Substitutions in a nanobody against a halobacterial putative gamma-glutamylcyclotransferase

The target was a putative gamma-glutamylcyclotransferase from Halobacteria, or possibly one domain of it.

Target sequence: MTVEHTCFVYGTLTDPARVEAVVGSADAAHLGPAILDGLHRVEGEYPTLAPGGSVEGSLLAVDDPGLDALDEYEGVDRGLYVRVAVSCSHPEVDADCVWTYVGEPTRLDAAAEWPGDRSFESRVQDGVADCTVVGPRS

Starting nanobody, numbered sequentially rather than by an antibody scheme: QVQLAESGGGLVQPGGSLRLSCSASGGFFPNAVMGWYRQAPGKQRELVASISNILTVNTNYADSVKGRFTISRDNVEKRVYLEMNNLKPEDTAVYYCNADPLHTDYWGQGTQVTVSS

Modelled complex:
């Protein structure tokens, strides 16, 4: 049984051709533009997110093998990015939450700070509790 | 950080063959999405072929080049190749090597391919 996942993406994965290269064309579809309220993009060697502001991106639907491919591309097992759930109120998404990827700032040489002294993943999970992915502003 | 250099372009007659090569340095080459794009005068840059090794090897081609072009990579030598067979005048363009090691595109300077009698 294939389970569909929705991800907010904000880098090269907003390009359908790049998604196809990562996950294969049969396993993915962009659902349209989106805004993540409560985080903003920070540049480093590779981009990441930090608390505050907003960031434009896209919603990407994938199945279980597609999500595994995204995790591999994002280096989740290598500690480069973490995948966390963020609340969603987007017209193209029925689910209450969507995934997004947040890069570990010291690993990416990025000037981003996430409050707290627990694991990076836990700090990000806490920091996004009030964030929401929404549709593009009218 | 990541640097890309293309070679192998040139002038060739219709029906001929060329092999483009791209050398890469820096970054995580084995995990990067690599590709070839091309841009003809007055046109937008377009994807020709891509290759990745994310869980499995995935290759993708533009419809206009399927069956004629083959992308491949050599992770030991950090090279990406585009073998172009049965070349046509509409294949004339500057060809660019592309790498996406993680959320960021890197581009080479391009190599000219001209298909003309």
């Amino acid at each position: 049984m294939t389970v569909e996942h929705t991800c907010f993406v904000y880098g090269t994965l907003t390009d359908p051709a790049r998604v196809e290269a990562v996950v294969g064309s049969a396993d993915a579809a962009h659902l349209g533009p989106a805004i993540l309220d409560g985080l903003h993009r920070v540049e480093g060697e590779y981009p990441t997110l930090a608390p505050g502001g907003s960031v434009e991106g896209s919603l990407l639907a994938v199945d279980d093998p597609g999500l595994d491919a995204l995790d591999e591309y994002e280096g989740v097992d290598r500690g480069l990015y973490v995948r966390v759930a963020v609340s969603c109120s987007h017209p193209e998404v029925d689910a209450d939450c969507v995934w997004t990827y947040v890069g570990e700032p010291t690993r990416l040489d990025a000037a981003a700070e996430w409050p707290g002294d627990r694991s990076f993943e836990s700090r990000v999970q806490d920091g996004v509790a009030d964030c929401t992915v929404v549709g593009p502003r009218s | 950080q990541v640097q890309l250099a293309e070679s192998g372009g040139g002038l060739v007659q219709p029906g001929g063959s060329l092999r483009l090569s791209c050398s890469a340095s820096g970054g995580f080459f084995p995990n990067a999405v690599m590709g070839w794009y091309r841009q003809a005068p007055g046109k937008q840059r377009e994807l020709v072929a891509s290759i990745s090794n994310i869980l499995t090897v995935n290759t993708n081609y533009a419809d206009s080049v399927k069956g004629r072009f083959t992308i491949s990579r050599d992770n030991v030598e950090k090279r990406v190749y585009l073998e172009m067979n049965n070349l046509k005048p509409e294949d004339t363009a500057v060809y660019y090597c592309n790498a996406d090691p993680l959320h960021t595109d890197y581009w080479g300077q391009g190599t000219q391919v001209t298909v003309s009698s």

Every structure and every effect on binding described here came from a prediction model, and none was measured.

Design 1. The substitution p.Leu102Phe changed a leucine in the binder's CDR3 that lay against the target's Tyr46, Tyr73, Glu74 and Tyr81. The variant's predicted affinity rose above that of the starting nanobody, and it became the current lead. Phe102 kept those neighbors and also reached the target's Leu80, while the binder's N-terminus gained contact with the target loop carrying Glu45 and Tyr46. In this setting, the longer side chain may have covered the tyrosine-rich patch more fully.

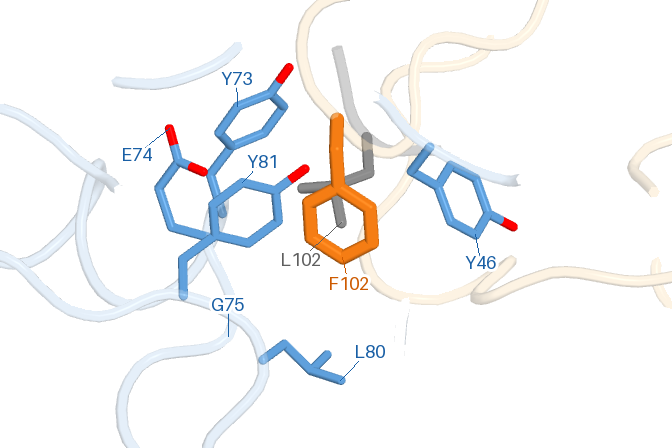
The p.Leu102Phe site, with the old side chain in gray, the new one in orange, and target residues including Tyr46, Tyr73, Leu80 and Tyr81 in blue. Dashes in these pictures mark polar contacts in a single prediction; some don't hold up in repeat predictions, and the text doesn't count them.

Design 2. With p.Phe102Ile, a branched side chain replaced the ring that spanned the target's three tyrosines, Glu74 and Leu80. Versus the current lead, this design was predicted to bind worse, so Phe102 stayed. Ile102 still met the tyrosines and Glu74 but fell short of Leu80, and the binder's Asn31 lost a hydrogen bond to the target's Arg78. Isoleucine may have given up nonpolar contact without supplying anything in its place.

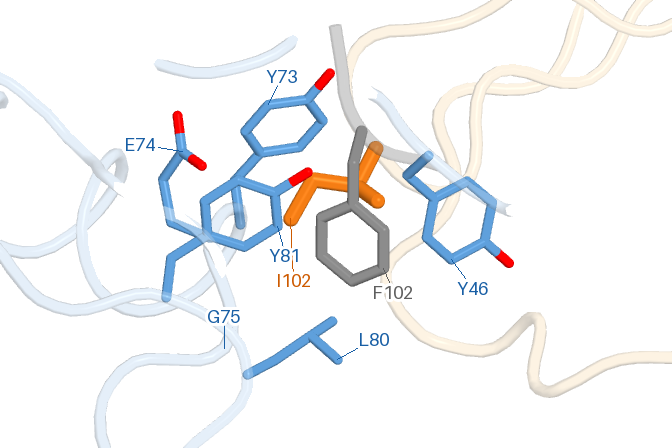
The p.Phe102Ile site beside the target's Tyr46, Tyr73, Glu74, Leu80 and Tyr81.

Design 3. In CDR2, p.Leu55Trp enlarged a binder residue that rested on the target's Asp68, Ala69 and Glu72, along one helix. Predicted binding was greatly diminished, and the leucine was kept. Trp55 touched only Glu72. The broad, rigid indole probably could not settle where leucine had fitted, so a larger side chain ended up covering less of the helix.

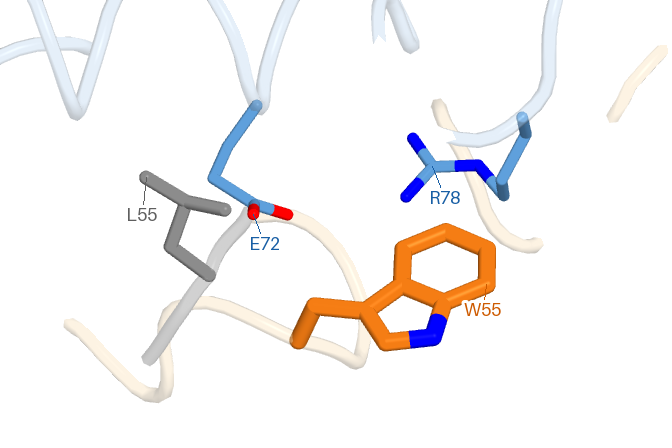
The p.Leu55Trp site with the target's Glu72 and Arg78, the old binder overlaid on the new pose.

Design 4. The substitution p.Thr104Leu altered a CDR3 residue that touched Pro47, on a target strand. Predicted affinity went down sharply, and the current lead stood. Leu104 still touched Pro47, so its own contacts did not explain the drop. Elsewhere, the binder's Gln1 lost a backbone hydrogen bond to the target's Glu45, and its Val2 and Phe28 came away from the target's Tyr46. The bulkier residue may have disturbed how the binder sat against that loop.

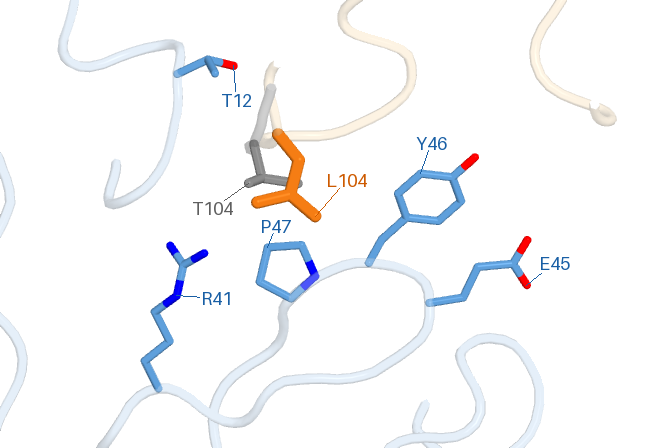
The p.Thr104Leu site among target residues including Thr12, Glu45, Tyr46 and Pro47.

Design 5. Two CDR2 substitutions came together, p.Ser50Leu and p.Asn58Arg. The binder's Ser50 only grazed the target's Ala21, and its Asn58 hydrogen-bonded to that alanine's backbone. Relative to the current lead, predicted affinity was raised, and both substitutions were carried forward. Leu50 lay across the target's Ala17, Arg18 and Ala21. Arg58 hydrogen-bonded to the backbone of the target's Val22 and Val23 and rested against Val23 and Gly24. Alanines leave room on a helix face for a nonpolar partner, and the end of a helix offers free carbonyls to a long donor like arginine. Either could have helped, and the credit could not be divided.

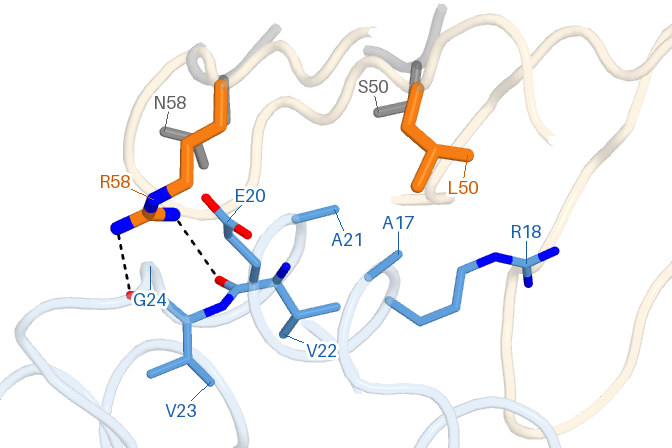
The p.Ser50Leu and p.Asn58Arg sites along the target's Ala17, Arg18, Ala21, Val22, Val23 and Gly24.

Design 6. This design combined p.Ile54Tyr in CDR2 with p.Asp105Gly in CDR3. The binder's Ile54 sat among the target's Val22, Ala69, Glu72 and Tyr73, while its Asp105 touched the target's Thr12 and formed a salt bridge with Arg18. The variant's predicted affinity sank far below the current lead's, and neither substitution was kept. Tyr54 had the same neighbors as isoleucine, but the binder's adjacent Leu55 lost its snug contact with the target's Asp68 and Glu72. Gly105 merely brushed Thr12 and could not form the salt bridge. Both the lost charge pair and crowding in CDR2 were plausible causes.

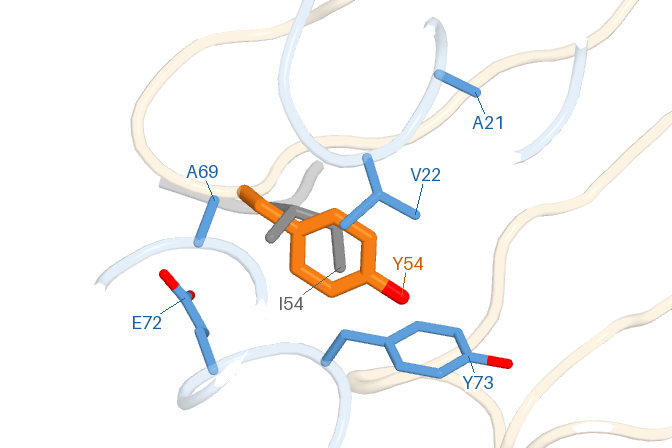
The p.Ile54Tyr site among the target's Ala21, Val22, Ala69, Glu72 and Tyr73.

Design 7. The substitutions p.Phe102Lys and p.His103Tyr changed neighbors in CDR3. The binder's Phe102 covered the tyrosine-rich patch and Leu80. Its His103 lay against the target's Tyr10, Glu74 and Tyr81, with hydrogen bonds to Tyr10, Thr12, Tyr73 and Glu74, mostly involving backbone atoms. Versus the current lead, the pair was predicted to bind far worse and was dropped. Lys102 gained a hydrogen bond to the target's Tyr73 backbone, but it lost Leu80 and brought a positive charge near the target's Arg78. Tyr103 extended to the target's Leu13 and Pro47 but lost the bond to the Tyr10 backbone. Charge repulsion, an oversized ring or both may have outweighed the added contacts.

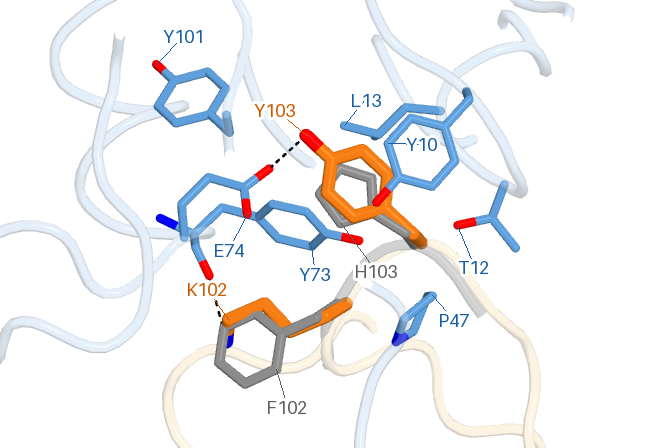
The p.Phe102Lys and p.His103Tyr sites with target residues including Tyr10, Thr12, Leu13, Pro47, Tyr73 and Glu74.

Design 8. Here p.His103Asn alone replaced the binder histidine that sat between the target's Tyr10, Glu74 and Tyr81. Predicted binding was enhanced, and this design became the current lead. Asn103 gave up Tyr10 but kept the backbone hydrogen bonds to the target's Thr12 and Tyr73 and the bond to Glu74. It also hydrogen-bonded to the target's Tyr81 and touched Pro47. A compact, neutral amide can both donate and accept hydrogen bonds, which probably suited this polar site better than a ring did.

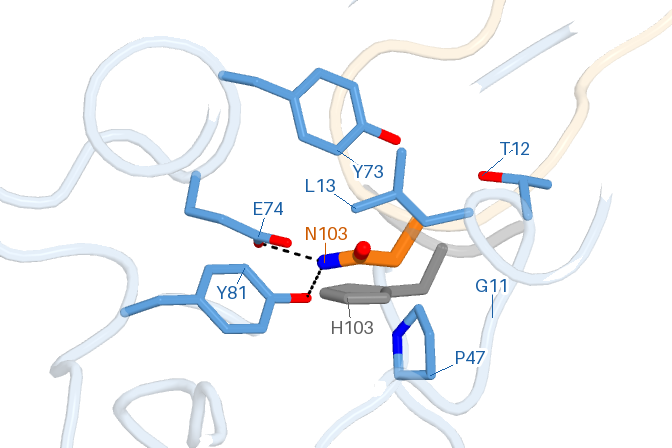
The p.His103Asn site among target residues including Thr12, Pro47, Tyr73, Glu74 and Tyr81.

Design 9. Back in CDR2, p.Leu50Phe replaced the leucine that now rested on the target's Ala17 and Ala21. Predicted affinity went down, so Leu50 remained. Phe50 touched only Ala21, and the binder's framework residue Asn60 no longer lay against the target's Glu20. A flat ring probably followed this helix face less closely than leucine's branched tip.

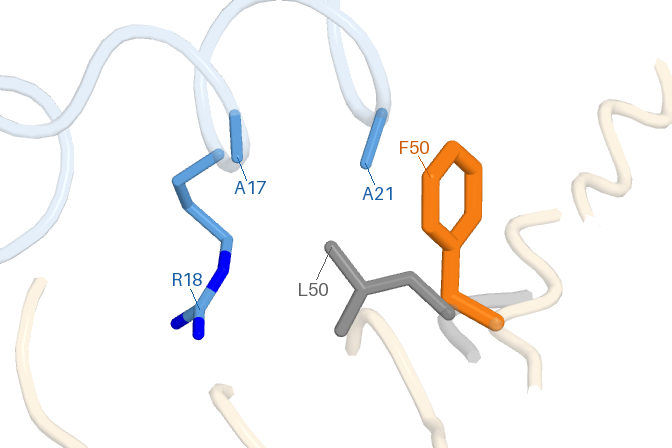
The p.Leu50Phe site facing the target's Ala17, Arg18 and Ala21.

Design 10. The substitutions p.Asp100Thr and p.Asn103Asp moved a negative charge along CDR3. The binder's Asp100 formed a salt bridge with the target's Arg18 and hydrogen bonds with Thr12 and Tyr73, while its Asn103 bonded to the target's Thr12, Tyr73, Glu74 and Tyr81. Relative to the current lead, predicted affinity was greatly lowered, and both were discarded. The model could not place this binder reliably, so no new contacts could be read. On chemical grounds, threonine could not replace the charge pair with Arg18, and an aspartate beside Glu74 would probably be repelled. Their separate effects remained unknown.

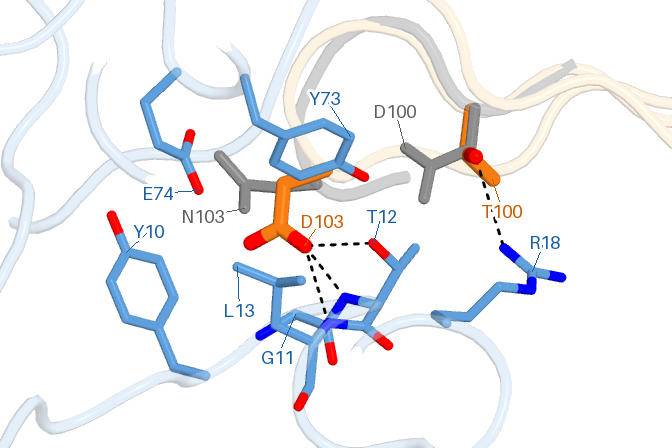
The p.Asp100Thr and p.Asn103Asp sites with target residues including Thr12, Arg18, Tyr73 and Glu74.

Design 11. This design paired p.Ile54Leu with p.Arg58Glu. The binder's Ile54 nestled among the target's Val22, Ala69, Glu72 and Tyr73, and its Arg58 bonded to the backbone of the target's Val22 and Val23. The variant's predicted affinity fell far below that of the current lead, which was retained. Leu54 lost Ala69, and Glu58 touched only the target's Ala21. A carboxylate cannot donate hydrogen bonds to backbone carbonyls, and the target's nearby Glu20 may have repelled it. The altered shape at binder position 54 could also have contributed.

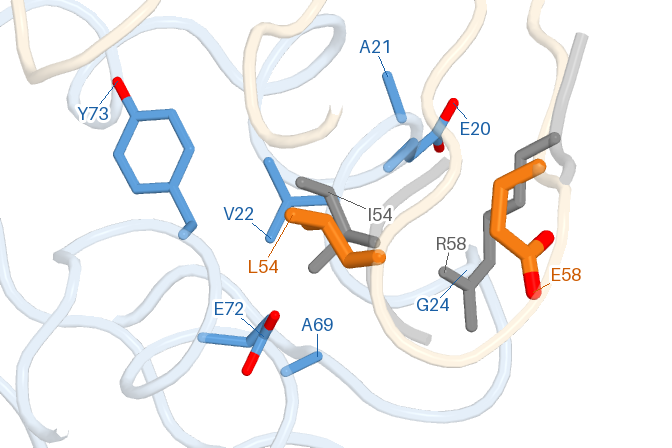
The p.Ile54Leu and p.Arg58Glu sites with target residues including Glu20, Ala21, Val22, Ala69 and Tyr73.

Design 12. The single substitution p.Asp105Ser removed a CDR3 carboxylate that paired with the target's Arg18. Versus the current lead, it was predicted to bind far worse, and Asp105 stayed. Ser105 made only glancing contact with the target's Thr12 and Arg18. The binder's Asn98 picked up a hydrogen bond to Arg18, but that apparently did not make up for the salt bridge. The result suggested that losing this charge had also hurt design 6.

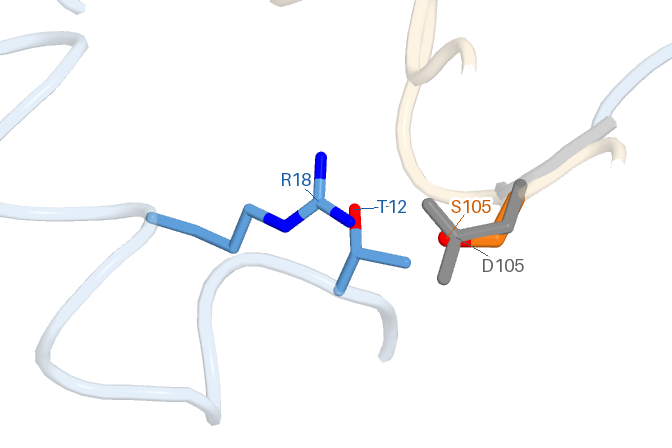
The p.Asp105Ser site beside the target's Thr12 and Arg18.

Design 13. At the end of CDR3, p.Tyr106Leu replaced a binder tyrosine that leaned on the target's Tyr46 and hydrogen-bonded to the backbone of Glu45. Predicted binding was strongly diminished, and the substitution was not kept. Leu106 made no consistent contact with the target, probably because it was too short to reach that loop. Ring and hydroxyl had gone together, so this design could not show which mattered more.

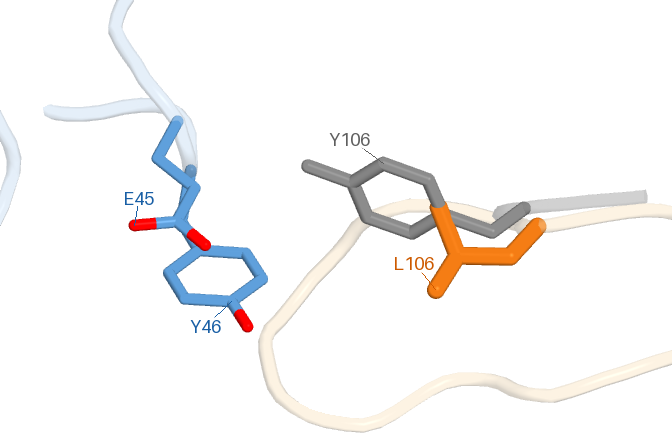
The p.Tyr106Leu site beside the target's Glu45 and Tyr46.

Design 14. The substitutions p.Phe102Thr and p.Tyr106Phe came together. The binder's Phe102 covered the target's Tyr46, Tyr73, Glu74, Leu80 and Tyr81, and its Tyr106 engaged the target's Glu45 and Tyr46. Predicted affinity stayed about the same, and the current lead was unchanged. Thr102 lost Leu80 but still touched Tyr46 and Tyr81, and it hydrogen-bonded to Glu74 and the Tyr73 backbone, perhaps offsetting the smaller nonpolar surface. Phe106 kept Tyr46 without the bond to Glu45. Set beside design 13, this suggested that the ring mattered more than the hydroxyl, although the two substitutions could have masked each other.

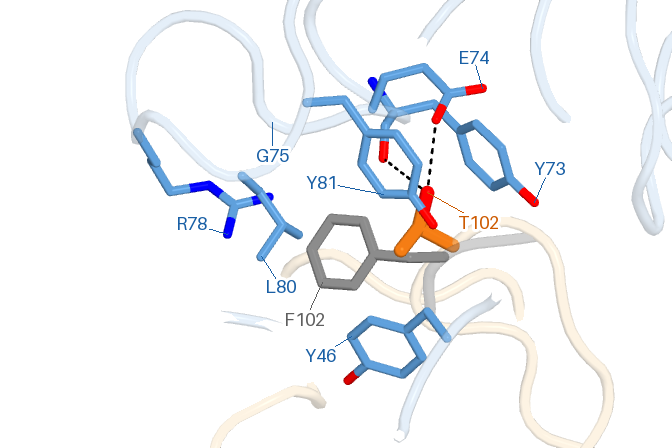
The p.Phe102Thr site among target residues including Tyr46, Tyr73, Glu74, Leu80 and Tyr81.

Design 15. With p.Phe102Leu, the starting residue returned in place of the ring that lay on the target's tyrosine-rich patch, Glu74 and Leu80. Relative to the current lead, predicted affinity was neither clearly raised nor lowered, and Phe102 was retained. This time Leu102 reached the target's Leu80 as well as Tyr46, Glu74 and Tyr81, though it lost Tyr73. Phenylalanine's advantage in design 1 therefore seemed to depend on the rest of the binder, whose neighboring residue 103 had since changed.

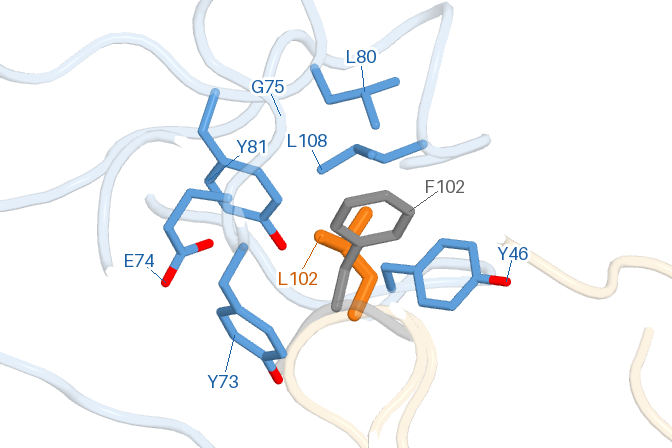
The p.Phe102Leu site among target residues including Tyr46, Tyr73, Glu74, Leu80 and Tyr81.

The best overall was design 8, which carried p.Ser50Leu, p.Asn58Arg, p.Leu102Phe and p.His103Asn. It was predicted to bind far better than the starting nanobody, with a confidently modelled interface.

Final sequence: QVQLAESGGGLVQPGGSLRLSCSASGGFFPNAVMGWYRQAPGKQRELVALISNILTVRTNYADSVKGRFTISRDNVEKRVYLEMNNLKPEDTAVYYCNADPFNTDYWGQGTQVTVSS

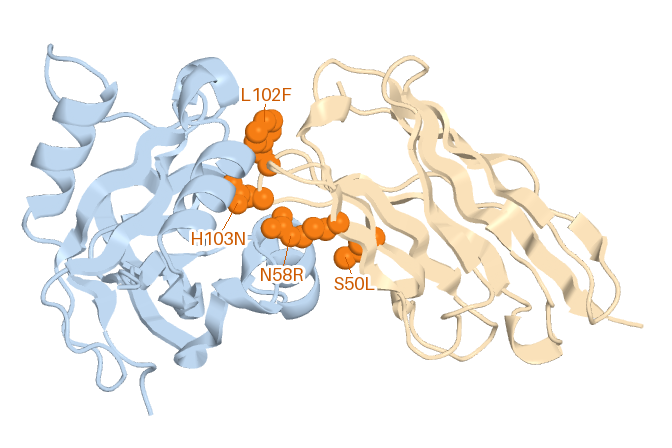
The whole final complex, with the target in pale blue, the binder in pale orange and the side chains that differ from the start as orange spheres.

The predictions favored a binder that surrounded the target's Arg18 with acidic CDR3 residues. Asp105 had the clearest support, while Asp100 was only changed as part of a pair. They also favored a small, neutral hydrogen-bonding residue at binder position 103, facing the target's Glu74 and Tyr81, threonine over leucine at 104, and an aromatic ring at 106 against the target's Tyr46. Position 102 was more forgiving: phenylalanine, leucine and, alongside Phe106, threonine fared similarly once the other improvements were in place.

In CDR2, the predictions favored medium-sized aliphatic side chains against the target's helices, namely Leu50, Ile54 and Leu55, with Arg58 donating hydrogen bonds to the backbone of the target's Val22 and Val23. They disfavored bulky rings at binder positions 50 and 55, isoleucine at 102, leucine at 106 and loss of the charge at 105. On the weaker evidence of paired substitutions, they also argued against tyrosine or leucine at 54, tyrosine at 103, a positive charge near the target's Arg78, and negative charges at binder positions 58 and 103.